Engineer: The target is a polymerase nucleotidyl transferase domain-containing protein from Lachnospiraceae.

Target sequence: MCTKSELKIVLQEVENASKQLYGDKLNKIILYGSYARGDNTEESDIDIMIILDGDIDDVKKMRSLTAEMASNISIEQEVFLSIVLRDKKHFEDSLDFLPFYQNIEREGITVYG

Starting minibinder: QNKKDLREFLEEMIERVERRAKRKIDIIRDAAENARREVRDLLKEAKDSEEDEEAKERALEALEYLAEYELDFIIEQYKVQKKKFEEKLEEQ

Modelled complex:
Amino acid sequence: MCTKSELKIVLQEVENASKQLYGDKLNKIILYGSYARGDNTEESDIDIMIILDGDIDDVKKMRSLTAEMASNISIEQEVFLSIVLRDKKHFEDSLDFLPFYQNIEREGITVYG
Amino acid sequence: QNKKDLREFLEEMIERVERRAKRKIDIIRDAAENARREVRDLLKEAKDSEEDEEAKERALEALEYLAEYELDFIIEQYKVQKKKFEEKLEEQ
Repeated sequence: MCTKSELKIVLQEVENASKQLYGDKLNKIILYGSYARGDNTEESDIDIMIILDGDIDDVKKMRSLTAEMASNISIEQEVFLSIVLRDKKHFEDSLDFLPFYQNIEREGITVYG
Repeated sequence: QNKKDLREFLEEMIERVERRAKRKIDIIRDAAENARREVRDLLKEAKDSEEDEEAKERALEALEYLAEYELDFIIEQYKVQKKKFEEKLEEQ
């Protein structure tokens, strides 16, 4: 189970790697799920949402590289990291309809942006 | 002994990635089924209203996003992560 100090290190690594990978397209990084609520267990993933400027095609071409980034950090920090990648338009347009995004707005902790 | 501990950790990571992917796929499948049911209900209720047409259109766009893009992303993420962990395991 990842401690608060270990979580801070992981979130910094995610931010640093994301800035390098996405550059100016990087809009927001949000910690969500059990680690954001504080009810995490040994079986919990560290759940991250990354929002990119641009459209769905920009997001689609970054899928594999994002998965590689998440895997590298997971290996280096020995944590279970889960990253969800979204375009800004979909996130903003879906807030009224999708409880998943509403929960992120309510409970999420902004890491970047 | 440290090599033994690292090998066990990487093997656990591979198992967790597989369990995570299966769980997320089930969640998306259930969400798509619920969204499909919701759209069906909207079609019954909203046949006479312009405001309901906009809500229906936005719900269909959200459903299309889930069905076409989110599932593909989860599967691709699983494949890449599993491969990375397996490659690291082989290096040990």

Analyst: All structures and binding effects here are computed predictions, not measurements.

Engineer: The first design is Q77→I, in the binder's second helix. The glutamine rests against target A67 and hydrogen-bonds to the backbone of target I83.

Analyst: It ranks level with the start, which remains the incumbent. Isoleucine keeps the A67 contact but cannot make the hydrogen bond. A salt bridge forming between binder K24 and target D47 may compensate.

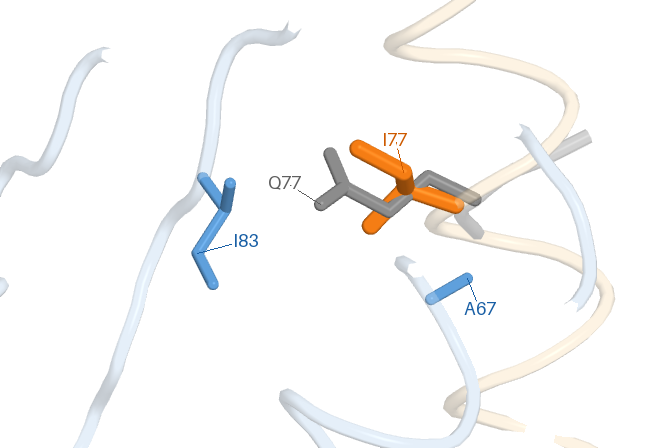
Q77→I beside target A67 and I83, with the old side chain gray, the new one orange and target residues blue. Each close-up shows one of several predicted models, with close polar atoms joined by dashes; only those that persist from model to model count as bonds in the text.

Engineer: What about M13→Y + D72→Y? M13, in the first helix, lies against target F80, while D72, in the second, only grazes target R63.

Analyst: That design underperforms in silico and is dropped. It has no reliably predicted placement on the target, so there are no new contacts to interpret. Either tyrosine could be responsible.

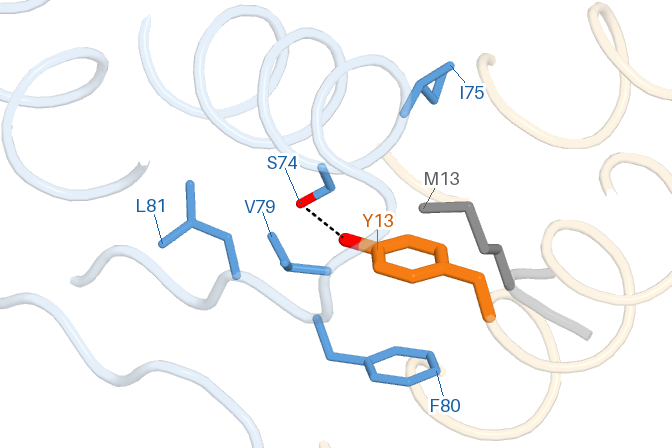
M13→Y with target S74, I75, V79, F80 and L81.

Engineer: Next is R23→H + Q81→S. R23, in the first helix, forms a salt bridge with target D45. Q81, in the second, skims target A67, A70, S71 and L81.

Analyst: The ranking is essentially unchanged, so the incumbent stays. Histidine makes no lasting contact, binder R20 slips off target S82, and the new serine hydrogen-bonds to target S71. The gain may offset the losses, but the swaps cannot be separated.

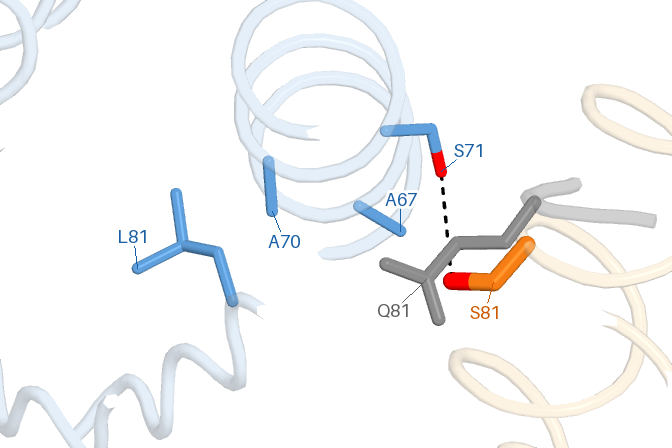
Q81→S with target A67, A70, S71 and L81.

Engineer: And A62→K? This second-helix alanine hardly reaches target S94.

Analyst: It ranks higher and becomes the incumbent. Lysine lies along target D93 and F97 and forms a salt bridge with D93, despite the like charge of target K89 nearby. Binder L63 gains target F97 and binder L66 gains target H90 and D93, while binder Y65 loses its contacts. A long chain with a positive tip probably suits this mixed aromatic and acidic patch.

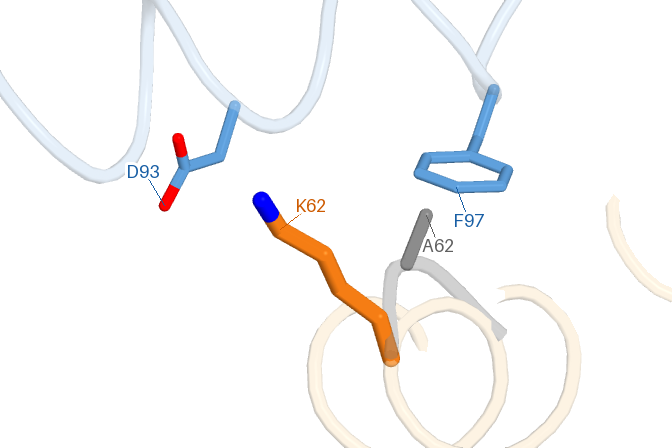
A62→K near target D93 and F97, with the old binder laid onto the new pose.

Engineer: Now E70→Q, also in the second helix. The glutamate has a salt bridge to target R86, hydrogen-bonds to target H90 and Y101, and touches target L98 and Y101.

Analyst: This one ranks lower, and E70 stays. Glutamine still touches target R86 and Y101, but the salt bridge and hydrogen bonds disappear. The two side chains are similar in shape, so the negative charge likely holds that network together.

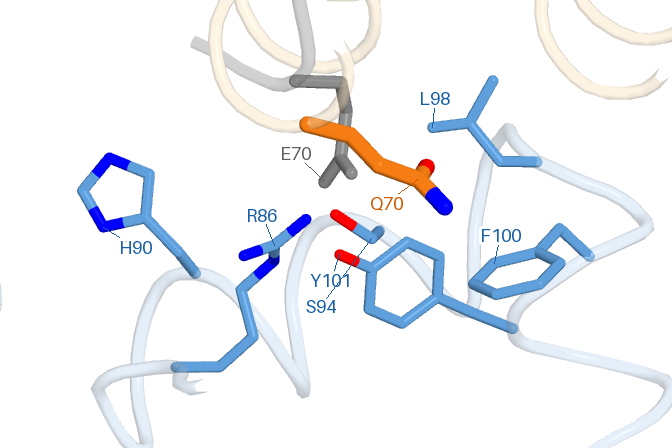
E70→Q with target R86, H90, L98 and Y101.

Engineer: How does F73→S fare? The ring, on the second helix, lies against target R63 and the strand residues V84, L85 and R86.

Analyst: It outperforms the incumbent in silico by a wide margin and replaces it. Serine hydrogen-bonds to target R86. Farther along, binder Q81 gains a hydrogen bond to target S71, and binder F85 reaches target S74. The ring may have been propping the surfaces apart, with a small polar residue letting the helix settle.

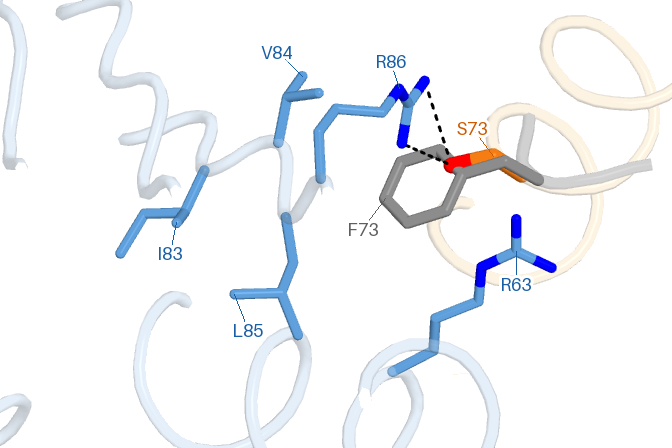
F73→S with target R63, V84, L85 and R86.

Engineer: Take K84→R + K88→P, late in the second helix. K84 touches target S71 and hydrogen-bonds to target N72, and K88 leans on target I75.

Analyst: The pair ranks lower, so neither is kept. Arginine reproduces the lysine's contacts, whereas proline loses target I75. Proline also tends to disrupt helices, making it the likelier cause, though it is not isolated here.

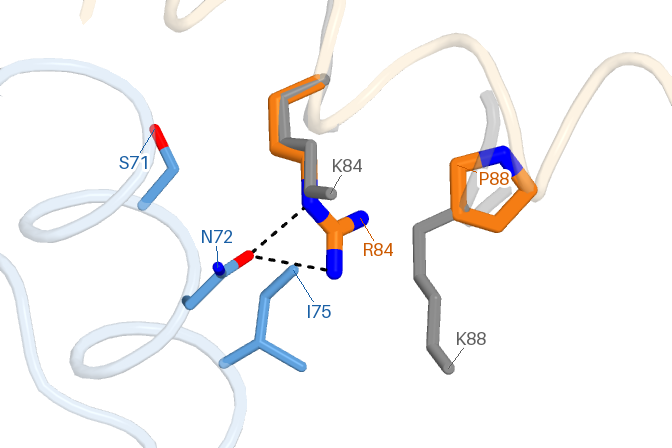
K84→R + K88→P with target S71, N72 and I75.

Engineer: What happens with V17→A? This first-helix valine has no persistent contact with the target.

Analyst: The design underperforms in silico and is set aside. Alanine makes no contact either, yet binder Q81 loses target A67 and S71, and binder F85 loses target S74. Valine may support the packing between the binder's helices, which would explain effects at a distance.

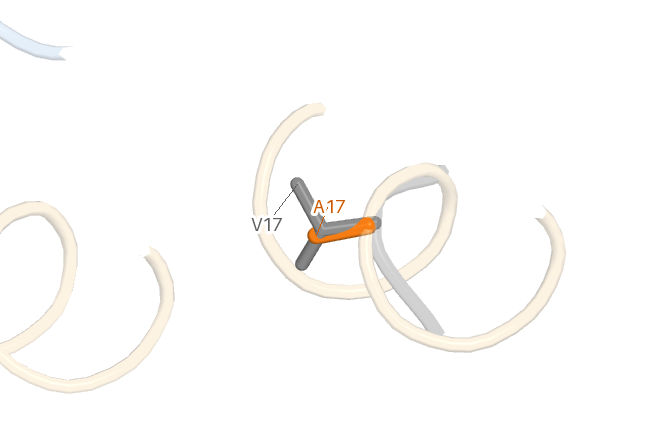
V17→A, with no target residue close enough to be drawn.

Engineer: Then K24→R + K84→V, one in each helix. K24 hydrogen-bonds to target S82, and K84 still meets target S71 and N72.

Analyst: Together they rank higher, giving a new incumbent. Arginine keeps the S82 bond and adds a salt bridge with target D47, on a strand. Valine gives up the N72 bond and nestles against target E68 and S71. Either the charge pairing or the compact packing could account for the gain.

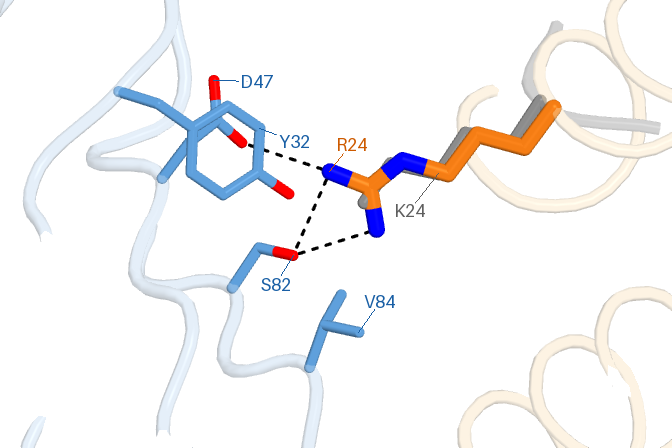
K24→R with target Y32, D47, S82 and V84.

Engineer: Back at position 73, there is S73→W. The serine hydrogen-bonds to target R86.

Analyst: It ranks far lower, and serine stays. Tryptophan covers target R63, V84, L85 and R86, as phenylalanine did. The serine's hydrogen bond goes, along with binder Q81's bond to target S71 and binder R19's salt bridge to target E43. Both aromatics fare poorly against serine, suggesting that bulk here costs a good fit elsewhere.

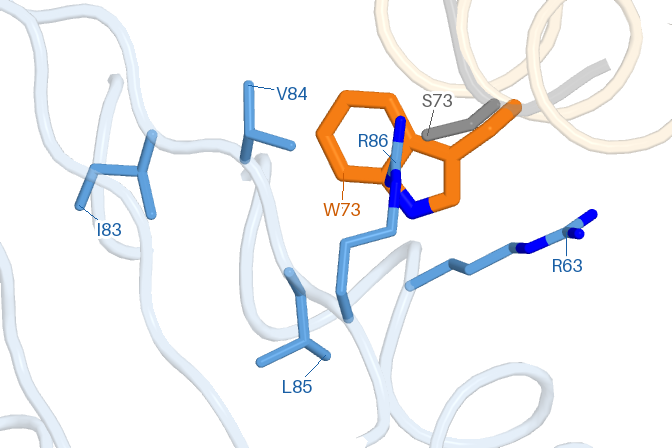
S73→W with target R63, V84, L85 and R86.

Engineer: What about Y69→H? This second-helix tyrosine sits against target I56, R86 and H90.

Analyst: It roughly ties with the incumbent and is not adopted. Histidine retains target I56 and H90 but loses R86, and the first helix loses bonds to the target's E42 and E43 loop. A smaller ring seems adequate here.

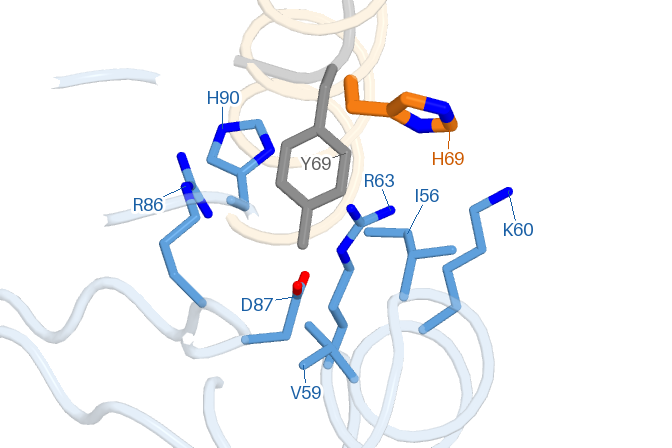
Y69→H with target I56, R86 and H90.

Engineer: Next, R24→E + L63→H. R24 bonds to target D47 and S82, while L63, in the second helix, rests on target F97.

Analyst: The ranking hardly moves, and the incumbent holds. Histidine keeps the F97 contact, while glutamate has no stable partner. Binder R20 takes up a salt bridge with target D47, which may cushion the charge reversal.

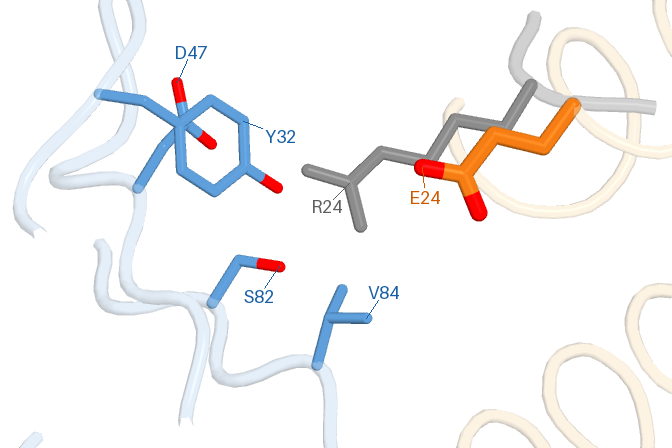
R24→E with target Y32, D47, S82 and V84.

Engineer: And R24→M alone, replacing the arginine that meets target D47 and S82?

Analyst: It comes out about even, so arginine remains. Methionine touches target F100, and binder R20 now bonds to both target D47 and S82. Position 24 appears tolerant because a neighbouring arginine can cover for it.

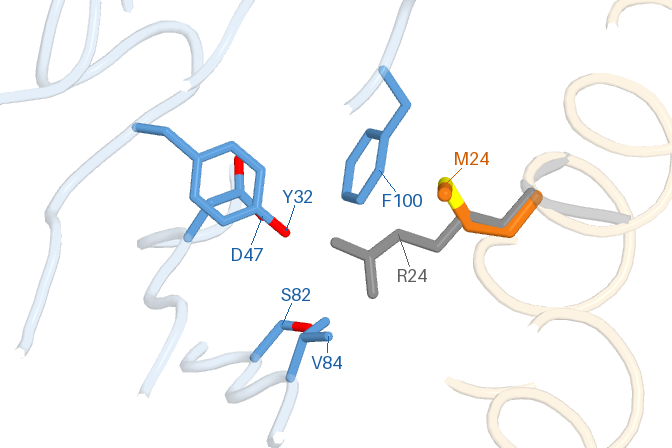
R24→M with target D47, S82 and F100.

Engineer: How about E12→D? The glutamate, in the first helix, lies against target F80.

Analyst: There is no real change in rank, and the swap is not kept. The shorter aspartate loses F80, while binder Y69 picks up target K60. That F80 contact seems minor, perhaps because other binder residues also cover the ring.

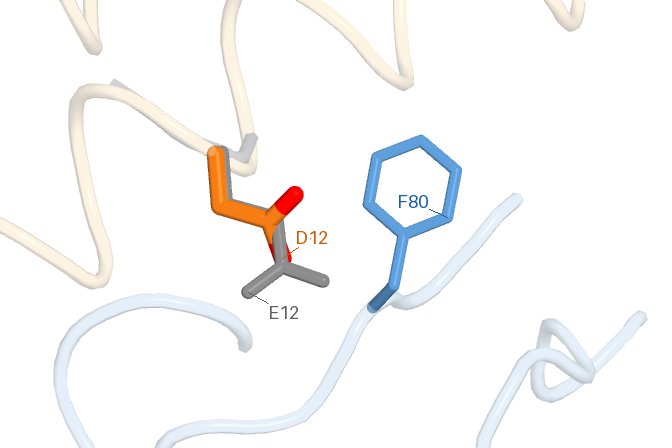
E12→D beside target F80.

Engineer: Its neighbour changes in M13→R. The methionine also rests on target F80.

Analyst: That underperforms in silico, so methionine stays. Arginine keeps F80 and adds a salt bridge to target D45 and a hydrogen bond to the backbone of target L81. However, binder R19 loses target E43, and binder R20 and R24 lose target S82. A larger, more polar residue here may unsettle the helix's fit, which would also be consistent with the tyrosine design.

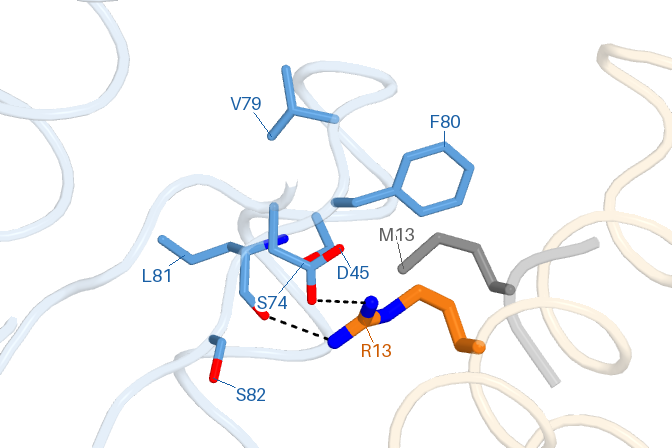
M13→R with target D45, F80, L81 and S82.

Engineer: Now E70→L + E76→Y, both in the second helix. E70 bonds to target R86, H90 and Y101. E76 has a salt bridge to target R63 and a hydrogen bond to target S64.

Analyst: The design ranks lower and is discarded. Leucine touches target F100 and Y101, and tyrosine lies on target R63 and S64, but the glutamates' polar bonds are gone. Binder Q77 also loses the backbone of target I83. Lost charge pairing is the likely cause, in line with E70→Q, although the share due to E76→Y is unknown.

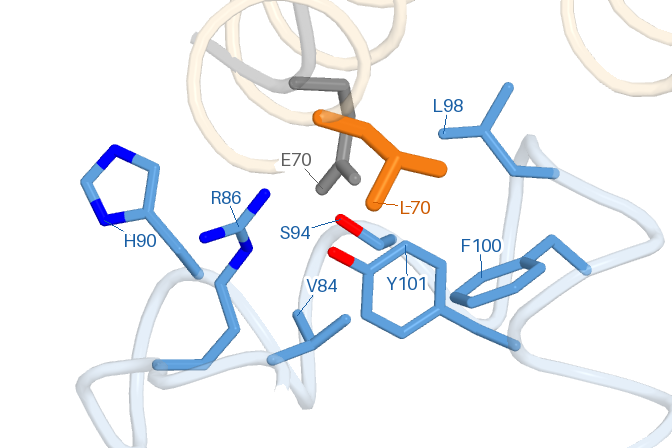
E70→L with target R86, H90, F100 and Y101.

Engineer: Which design is best overall?

Analyst: The one carrying K24→R + A62→K + F73→S + K84→V. It ranks far higher than the start, and its interface is predicted with confidence.

Final sequence: QNKKDLREFLEEMIERVERRAKRRIDIIRDAAENARREVRDLLKEAKDSEEDEEAKERALEKLEYLAEYELDSIIEQYKVQKKVFEEKLEEQ

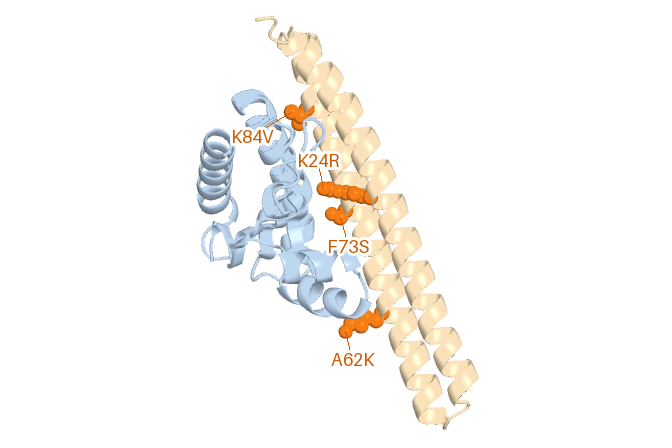
The whole final complex, with the target pale blue, the binder pale orange and the side chains that differ from the start as orange spheres.

Engineer: So what does this target want from a binder?

Analyst: On the binder's second helix, the predictions favor a small polar residue at 73 and an acid at 70, both facing target R86, plus a lysine at 62 reaching target D93 and F97. Binder L63 and L66 also cover F97, and binder E76 pairs with target R63. Binder V80, V84, F85 and K88 line the target helix from S64 to I75.

On the first helix, they favor methionine at 13 against target F80 and valine at 17, probably for internal support. Binder R16, R19, R20 and R24 meet the target's acidic E43, D45 and D47. Binder positions 12, 24, 69 and 77 tolerate the swaps tried.

The predictions argue against a bulky aromatic at 73, a neutral residue at 70, arginine at 13, alanine at 17 and probably proline at 88. They favor side chains that let both helices sit well, even when a larger one would make more contacts of its own.